# Binder design notes: the Trp199 surface of Streptomyces inositol monophosphatase

Trp199 is the residue to notice first on this site: a large aromatic side chain on the target, with the acidic Asp200 beside it. Val63 and Pro69 add greasy surface nearby. Farther along lie Leu33 and Thr37, among several arginines (Arg34, Arg41, Arg42, Arg66). The target is inositol monophosphatase from Streptomyces, an enzyme that removes phosphate from inositol monophosphate. The binder is a helical miniprotein of 85 residues.

All structures and outcomes here are computed; nobody has measured the binding.

Target sequence: MTSTPETTTLASALGDVLDQAAGEIDSCRSRGLRSATGLHRRLQDLLTSTLANAWPDLPVITVTHRPPPSDALPADCVLLNPLDGVAAVASGSPHFAVTACRIRRGFPVQGIVDLPAHHIRVSVDRAARTVTGSVDRLPVFDESTVLTRPDDADSARRILAGRPVEVVPTASVMMTLVALGRARVAAHLPAGHDTATPWDYVSAALAVHTSGGTVRAPDGRDLAHSRPAAHAGWLATNQPPSPAELAPLMNPPYGPAGEGGRG

Starting binder sequence: MEEKKRKVLRFLNEASDAEDIERNIPGMMKLLRELVSEAEYEFVSRMSPEDKLLFLVSAHEKALDFAEENGLDVSEKRRKFNRGR

Structure prediction before any mutation:
């Protein structure tokens, strides 16, 4: 059964195959987790085939398929993360996701974040948000807590001087927790040298935005309404504007290579 | 041509599977630099450890494809790599 291309949404194109992907992940986890990168490859093949059948002329961008080494992304494409949190799958953590975002005329317009182990799916089409599954199954964090990546936790604790910091290993999962009210704040700190790539953040940024929050790069750019690009980091909050006490996360007084000037 | 085959073989010999790649991402990146453009290397070098691993695993498979297309027998390397996936 095919829809007309003009009426086919990302959610309608991917819904059934995401259920199949969840089964693939469950099967892999039941048999031992030696091959999490192989799982990522199989999910990539499955999801890109489905998208190619729905939109044969629309590029699909992933970390291994058409990464943009120094060029801007196509104005019309799908940004796909076939498995965000490969390390989480390998370690038996439930905090992994499948994400996709439709880019039209350079801007994100539709997004999906699927959390297979949590049985949660968030779909965004412009301003409309649909959540399937029980949000109560997701962990909840105190509103003073900042979620970070494992590599950022020590820096965040230093910068925030005793404010609670908790680790969620997967960017799209921690941002979805913010979108669904399970956490107030999540961050990818710019103090590291790792960039946040658009296939990792953009679908979840749409979910945060449509839930009343914001996701901003260190330069203040709103990542739900910007051309996707690699950024030094991001700050996701479930209330705009971000509280002033969180600004040091995005502009720390010290650099990772040594002391900066002190004021 | 022969220089590229040697570089591809060095890349393939450094790791047998994805676990080997994960244990030696810096070494794999050094060898990758000899196989890709400087712009591509710079972009990959700033990726997260997870994305670097995924990129390097994909690069390893492409290196196996290149070797086979150019008459090198990598059938055992491919079998071992696929068992680890």
């Amino acid at each position: 059964m095919t829809s007309t291309p003009e009426t086919t949404t990302l959610a309608s194109a991917l819904g059934d195959v995401l259920d199949q992907a969840a089964g693939e992940i469950d099967s892999c986890r039941s048999r031992g987790l030696r091959s999490a990168t192989g799982l990522h490859r199989r999910l990539q093949d499955l999801l890109t085939s489905t998208l190619a059948n729905a939109w044969p002329d629309l590029p699909v961008i992933t970390v291994t398929h058409r990464p943009p080494p120094s060029d801007a992304l196509p104005a019309d494409c799908v940004l796909l993360n076939p498995l965000d949190g490969v390390a989480a799958v390998a370690s038996g953590s439930p905090h992994f996701a499948v994400t996709a975002c439709r880019i039209r005329r350079g801007f994100p317009v539709q997004g999906i974040v699927d959390l297979p182990a949590h049985h949660i799916r968030v779909s965004v089409d412009r301003a409309a948000r649909t959540v399937t599954g029980s949000v109560d199954r997701l962990p909840v964090f105190d509103e003073s807590t900042v979620l970070t990546r494992p590599d950022d936790a020590d820096s965040a604790r230093r910068i925030l001087a005793g404010r609670p910091v908790e680790v969620v290993p997967t960017a799209s999962v921690m941002m979805t927790l913010v979108a669904l009210g399970r956490a107030r704040v999540a961050a990818h700190l710019p103090a590291g040298h790792d960039t946040a790539t658009p296939w990792d953040y953009v679908s979840a940024a749409l979910a945060v935005h449509t839930s009343g929050g914001t996701v901003r790069a260190p330069d203040g750019r709103d990542l739900a309404h910007s051309r996707p690009a690699a950024h030094a980091g991001w700050l996701a909050t479930n209330q705009p504007p971000s509280p002033a006490e969180l600004a040091p996360l995005m502009n720390p007084p010290y650099g990772p290579a040594g002391e900066g000037g002190r004021g | 041509m022969e220089e590229k085959k040697r570089k591809v073989l060095r890349f393939l010999n450094e790791a047998s599977d994805a676990e080997d790649i994960e244990r030696n991402i810096p070494g794999m990146m050094k060898l990758l630099r000899e196989l890709v453009s400087e712009a591509e290397y710079e972009f990959v070098s700033r990726m997260s450890p997870e994305d670097k691993l995924l990129f390097l695993v994909s690069a390893h498979e492409k290196a196996l494809d290149f070797a086979e297309e150019n008459g090198l027998d990598v059938s055992e390397k491919r079998r071992k790599f696929n068992r680890g996936r």

In the starting model, the binder's Phe43 rests on the target's Pro69 and Trp199, and its Leu54 reaches Thr37, His40, Val63 and Val86. The binder's Glu61 pairs with the target's Arg41. The binder's Asp51 hydrogen-bonds to Trp199 but also sits near Asp200, another negative charge. Each step below is compared with the best design so far.

1. The first step combines F43W + G84P, and the pair comes out ahead in the prediction, so it becomes the best design so far. Phe43, on helix 4, touches the target's Pro69 and Trp199; Trp43 keeps only Trp199. Gly84, in the C-terminal loop, makes a backbone hydrogen bond to Ser35, which Pro84 loses, leaving it only a glancing approach to Arg34. Elsewhere, the binder's Asp17 gains a salt bridge with Arg34, and Asp51 gains a hydrogen bond to Thr197. Stacking between two large aromatic rings may help at position 43, but the two replacements arrive together and the gain cannot be assigned to either.

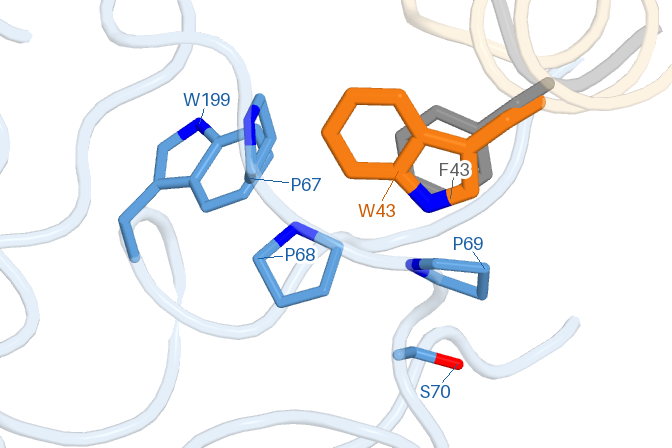
F43W on the binder (old side chain gray, new one orange), with the target's Pro67, Pro68, Pro69, Ser70 and Trp199 in blue. The close-ups each come from a single predicted structure, whose polar contacts are dashed; the text goes by what most predictions agree on, which may be fewer bonds.

2. Next come N13S + F55R, and the modelled interface deteriorates; the best design so far stays as it is. Residue 13, on helix 1, has no steady contact with the target before or after. Phe55, on helix 5, only grazes Val63 and Thr64. Arg55 appears to do more, with its side chain hydrogen-bonding to the backbone of Val63 and lying against Thr64, while the binder's Glu19 gains a hydrogen bond to the backbone of Arg34. These contacts do not explain the loss, which is a reminder that added contacts need not mean a better prediction.

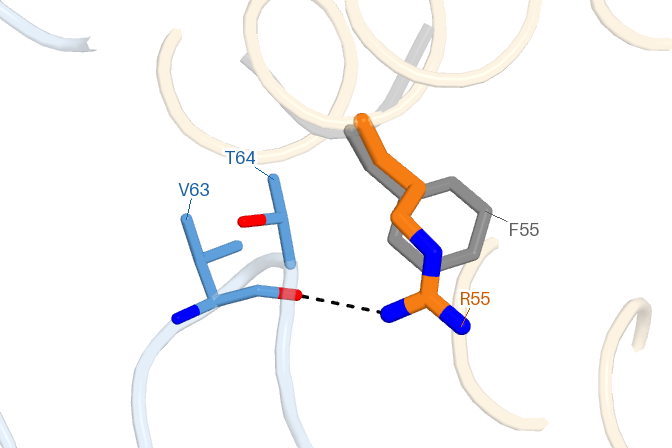
F55R on the binder, beside the target's Val63 and Thr64.

3. With W43Y + D51N, the predicted effect is positive, and the design carrying both is now the best so far. Trp43 sits on Trp199, whereas Tyr43 settles on Arg66 and Pro69. On helix 5, Asp51 touches Val63 and hydrogen-bonds to Thr197 and Trp199, but its negative charge lies close to that of Asp200. Asn51 keeps all those contacts and adds a hydrogen bond to Asp200. Removing the repulsion between two acids probably contributes, although the change at position 43 may also matter.

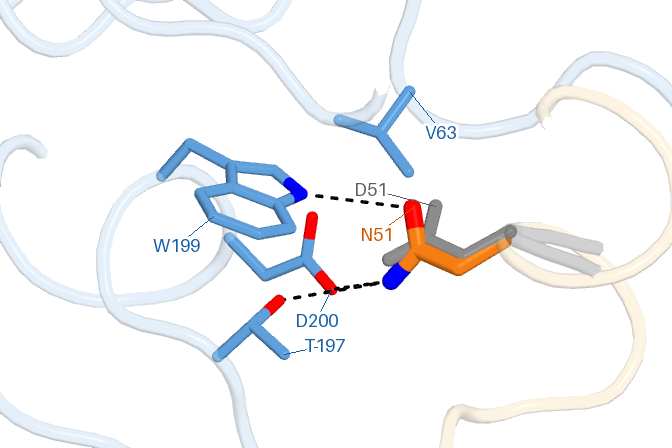
D51N on the binder, with the target's Val63, Thr197, Trp199 and Asp200.

4. A18H + L54T scores below the best design so far and is not carried forward. Ala18, on helix 2, sits against Thr37; His18 lies on Arg34 and hydrogen-bonds to Thr37. Leu54, on helix 5, covers His40 and Val86, while Thr54 touches His40 and Val63. Threonine is smaller and more polar than leucine, so poorer cover of the greasy surface is a plausible part of the loss. The share due to His18 is unknown.

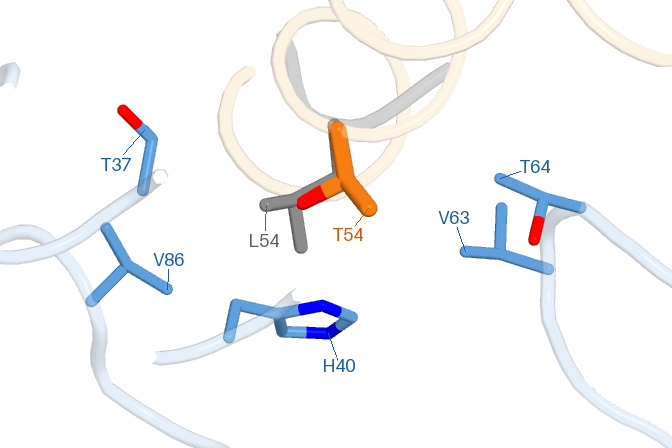
L54T on the binder, with the target's Thr37, His40, Val63, Thr64 and Val86.

5. K80V + F81R is predicted to be tolerated: the result is about level, and the best design so far is kept. Both positions are on helix 6, at the fringe of the interface. Lys80 and Phe81 come only marginally near the target's Arg34, and so do Val80 and Arg81. With so little contact at stake, a large change in side-chain character would be expected to have little effect.

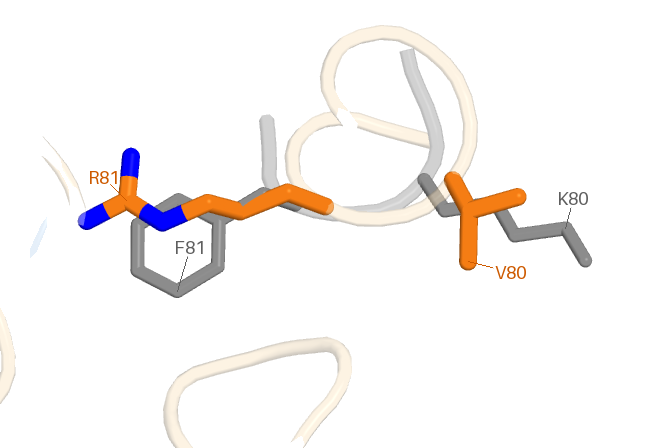
K80V and F81R on the binder, where no target residue is close enough to be drawn.

6. The pair A18Q + F55W is predicted to be damaging, and it is dropped. Gln18 replaces the small contact of Ala18 on Thr37 with a hydrogen bond to Thr37 and contact with Arg34. Trp55 turns the loose approach of Phe55 into firmer contact with Val63, including a side-chain hydrogen bond to its backbone. Meanwhile the binder's Tyr43 loses Arg66, Asn51 loses its hydrogen bond to Trp199, and Leu53 loses Thr37. The larger side chains may disturb these neighbors, but the pair does not show which one is responsible.

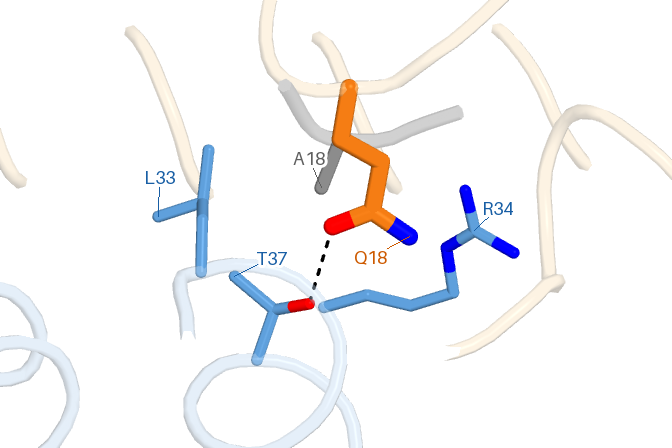
A18Q on the binder, with the target's Leu33, Arg34 and Thr37.

7. N51Y is tried alone, and the design falls far behind in the prediction; the best design so far keeps Asn51. Asn51 touches Val63 and hydrogen-bonds to Thr197, Trp199 and Asp200. Tyr51 lies on Val63, Trp199 and Asp200 and hydrogen-bonds to Asn81 and Asp200, but the bonds to Thr197 and Trp199 are gone. The binder's Met47 also loses its contact with Trp199, while Ala18 gains one with Leu33. Tyrosine is much bulkier than asparagine, and the likeliest reading is that it is too large for this spot.

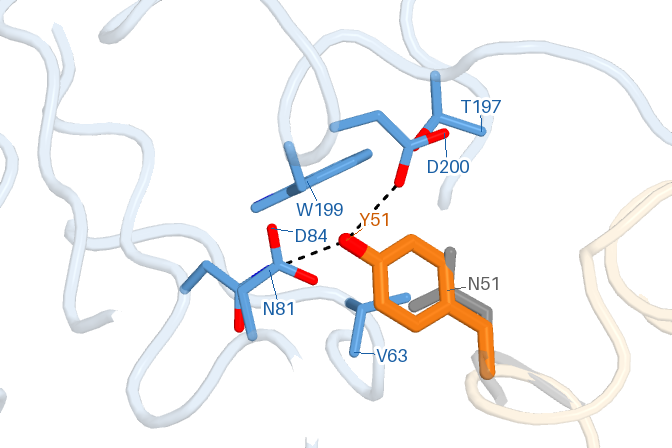
N51Y on the binder, with the target's Val63, Asn81, Asp84, Thr197, Trp199 and Asp200.

8. S48N + P49H makes little difference to the prediction, so the best design so far is unchanged. Ser48, in the loop before helix 5, comes only loosely near Arg149, Asp194 and Thr195. Asn48 lies against Asp194 and hydrogen-bonds to Asp200. Pro49, at the start of helix 5, goes from a slight approach to Asp151 and Asp194 to, as His49, no steady contact. The gain at one position may offset the loss at the other, but the pair cannot settle that.

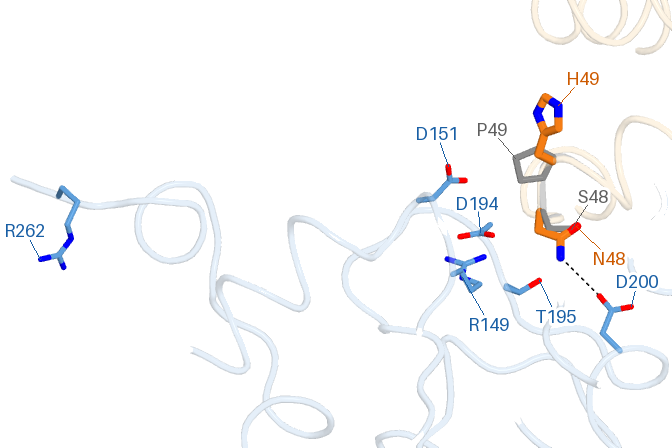
S48N and P49H on the binder, with the target's Arg149, Asp151, Asp194, Thr195, Asp200 and Arg262.

9. A18M + L53I comes out behind in the prediction and is not kept. Met18 still touches Thr37 and adds Arg34. Leu53, on helix 5, sits on Leu33 and Thr37, but Ile53 holds no steady contact. The binder's Asp17 also loses its salt bridge with Arg34. Isoleucine is as greasy as leucine but differently branched, so shape rather than polarity may account for the lost contact at position 53; Met18 could still share the blame.

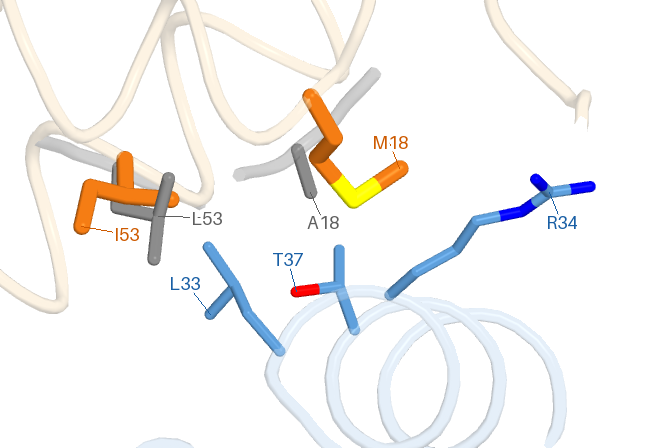
A18M and L53I on the binder, with the target's Leu33, Arg34 and Thr37.

10. For A18T + R85S, the prediction barely moves, and the best design so far stands. Thr18 touches Leu33 and Arg34 as well as Thr37. Arg85, at the C-terminus, rests on the target's Arg31 and hydrogen-bonds to its backbone; Ser85 keeps that bond without the packing. The binder's Glu19 gains a salt bridge with Arg34. Threonine is only modestly larger than alanine, which may be why it is accommodated here.

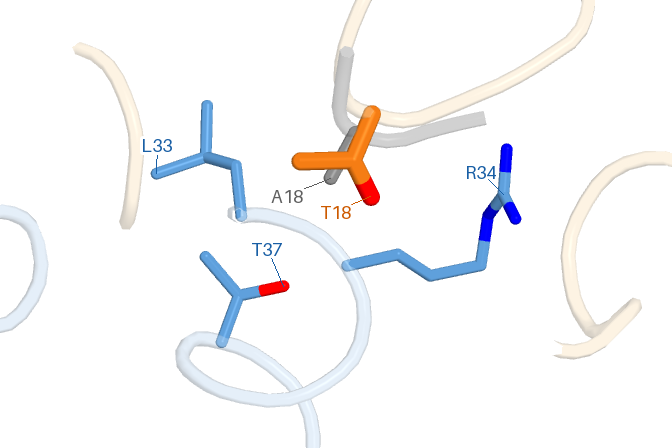
A18T on the binder, with the target's Leu33, Arg34 and Thr37.

11. E22D + Y43F leaves the prediction about where it was, and neither replacement is adopted. Glu22, on helix 2, touches Leu33, and so does Asp22. Tyr43 covers Arg66 and Pro69; Phe43 covers both and reaches Trp199 too, while the binder's Asn51 loses its hydrogen bond to Trp199. Both versions of residue 43 present an aromatic ring, which is probably what this surface mainly uses.

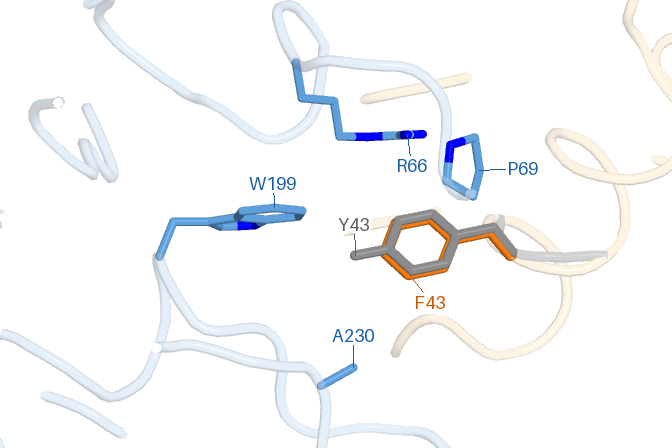
Y43F on the binder, with the target's Arg66, Pro69, Trp199 and Ala230.

12. Y41W + S48F scores far below the best design so far, which therefore remains in place. Tyr41, on helix 4, has no steady contact with the target, and Ser48 is only loosely near Arg149, Asp194 and Thr195. For the new pair, the model does not settle on a trustworthy placement of the binder, so there are no new contacts to interpret. A bulky, greasy phenylalanine beside charged and polar residues is a plausible problem, but Trp41 changes at the same time.

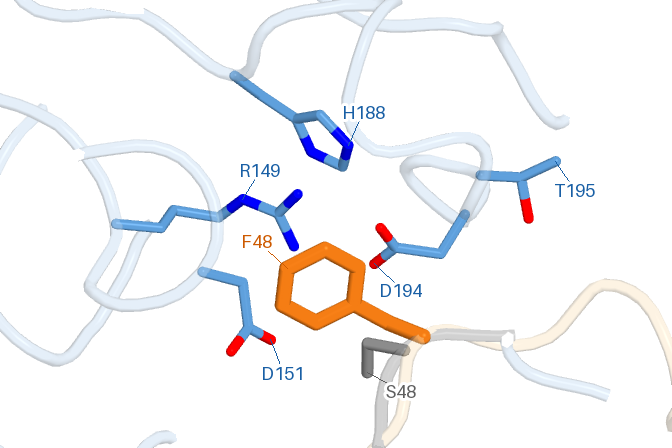
S48F on the binder, laid onto the earlier design's placement, with the target's Arg149, Asp151, His188, Asp194 and Thr195.

13. P84G, a single replacement, is predicted to be advantageous and enters the best design so far. Pro84 has no steady contact, whereas Gly84 forms a hydrogen bond between its own backbone and that of Ser35. Around it, the binder's Glu19 gains contact and a salt bridge with Arg34, and Arg85 also reaches Arg34; Leu53 loses Thr37. Glycine's small size and flexibility probably let the loop sit closer. The result also suggests that proline was not the helpful half of step 1, though the surrounding design has changed since then.

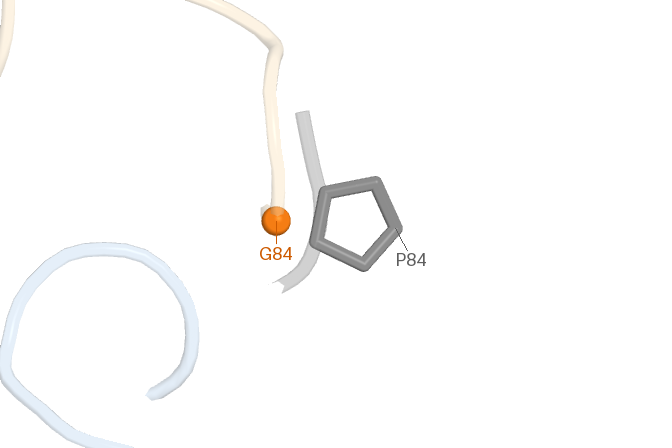
P84G on the binder, where no target residue is close enough to be drawn.

14. E19K + R85N is followed by a drop in the prediction, and the pair is rejected. Glu19, on helix 2, forms a salt bridge with Arg34; Lys19 only skims Leu33 and Arg34. Arg85 lies on Arg34 and Gly38, hydrogen-bonds to Thr37 and makes a backbone hydrogen bond to Arg42, and Asn85 keeps only the last of these. The binder's Val57 also loses Thr37. Exchanging an acid for a base opposite an arginine is a likely cost, but the shorter side chain at position 85 may add to it.

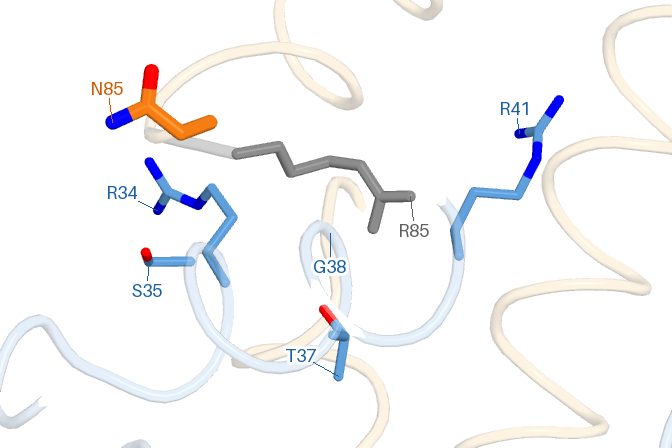
R85N on the binder, with the target's Arg34, Ser35, Thr37, Gly38 and Arg41.

The overall best is the design reached at step 13. It differs from the start by F43Y + D51N, with Gly84 restored, and is predicted to be far better than the starting design.

Final binder sequence: MEEKKRKVLRFLNEASDAEDIERNIPGMMKLLRELVSEAEYEYVSRMSPENKLLFLVSAHEKALDFAEENGLDVSEKRRKFNRGR

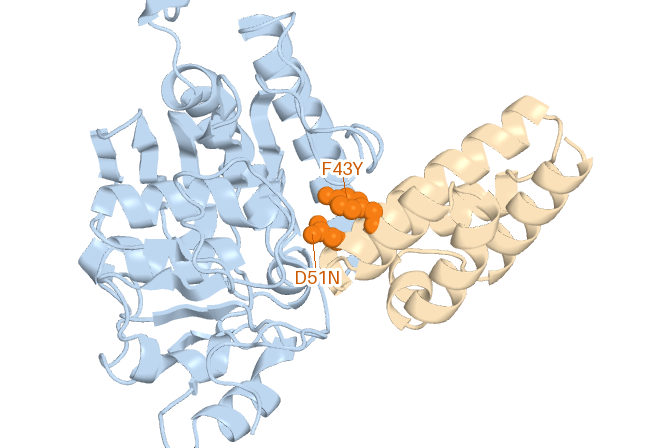
The whole final complex, with the target in pale blue, the binder in pale orange and the side chains that differ from the start as orange spheres.

**What this target wants from a binder**

The predictions favor an aromatic side chain at position 43, over Pro69, Arg66 and Trp199. Tyrosine and phenylalanine come out about level there, with E22D alongside. Position 51, facing Thr197, Trp199 and Asp200, favors a compact, neutral, polar side chain: asparagine does well, and tyrosine alone is strongly disfavored. Asparagine's advantage over aspartate is less certain, because position 43 changed in the same step.

Leucines at 53 and 54 supply greasy contact with Leu33, His40 and Val86, and the replacements tried there did worse, always in company. Position 18 seems to suit something small: threonine was tolerated, while histidine, glutamine and methionine each appeared in losing pairs. Glycine at 84 has the clearest support, since it beat proline on its own.

Near the target's arginines, acids look useful. Glu19 pairs with Arg34, Glu40 with Arg66 and Glu61 with Arg41, though only Glu19 was tested, and only in a pair. The things to avoid are bulk at position 51, a basic residue at 19 and, more tentatively, large greasy side chains at 48. Position 55 gained contacts with both arginine and tryptophan, yet both pairs lost, so new contacts there deserve caution. Positions 80 and 81 appear to leave freedom for other needs.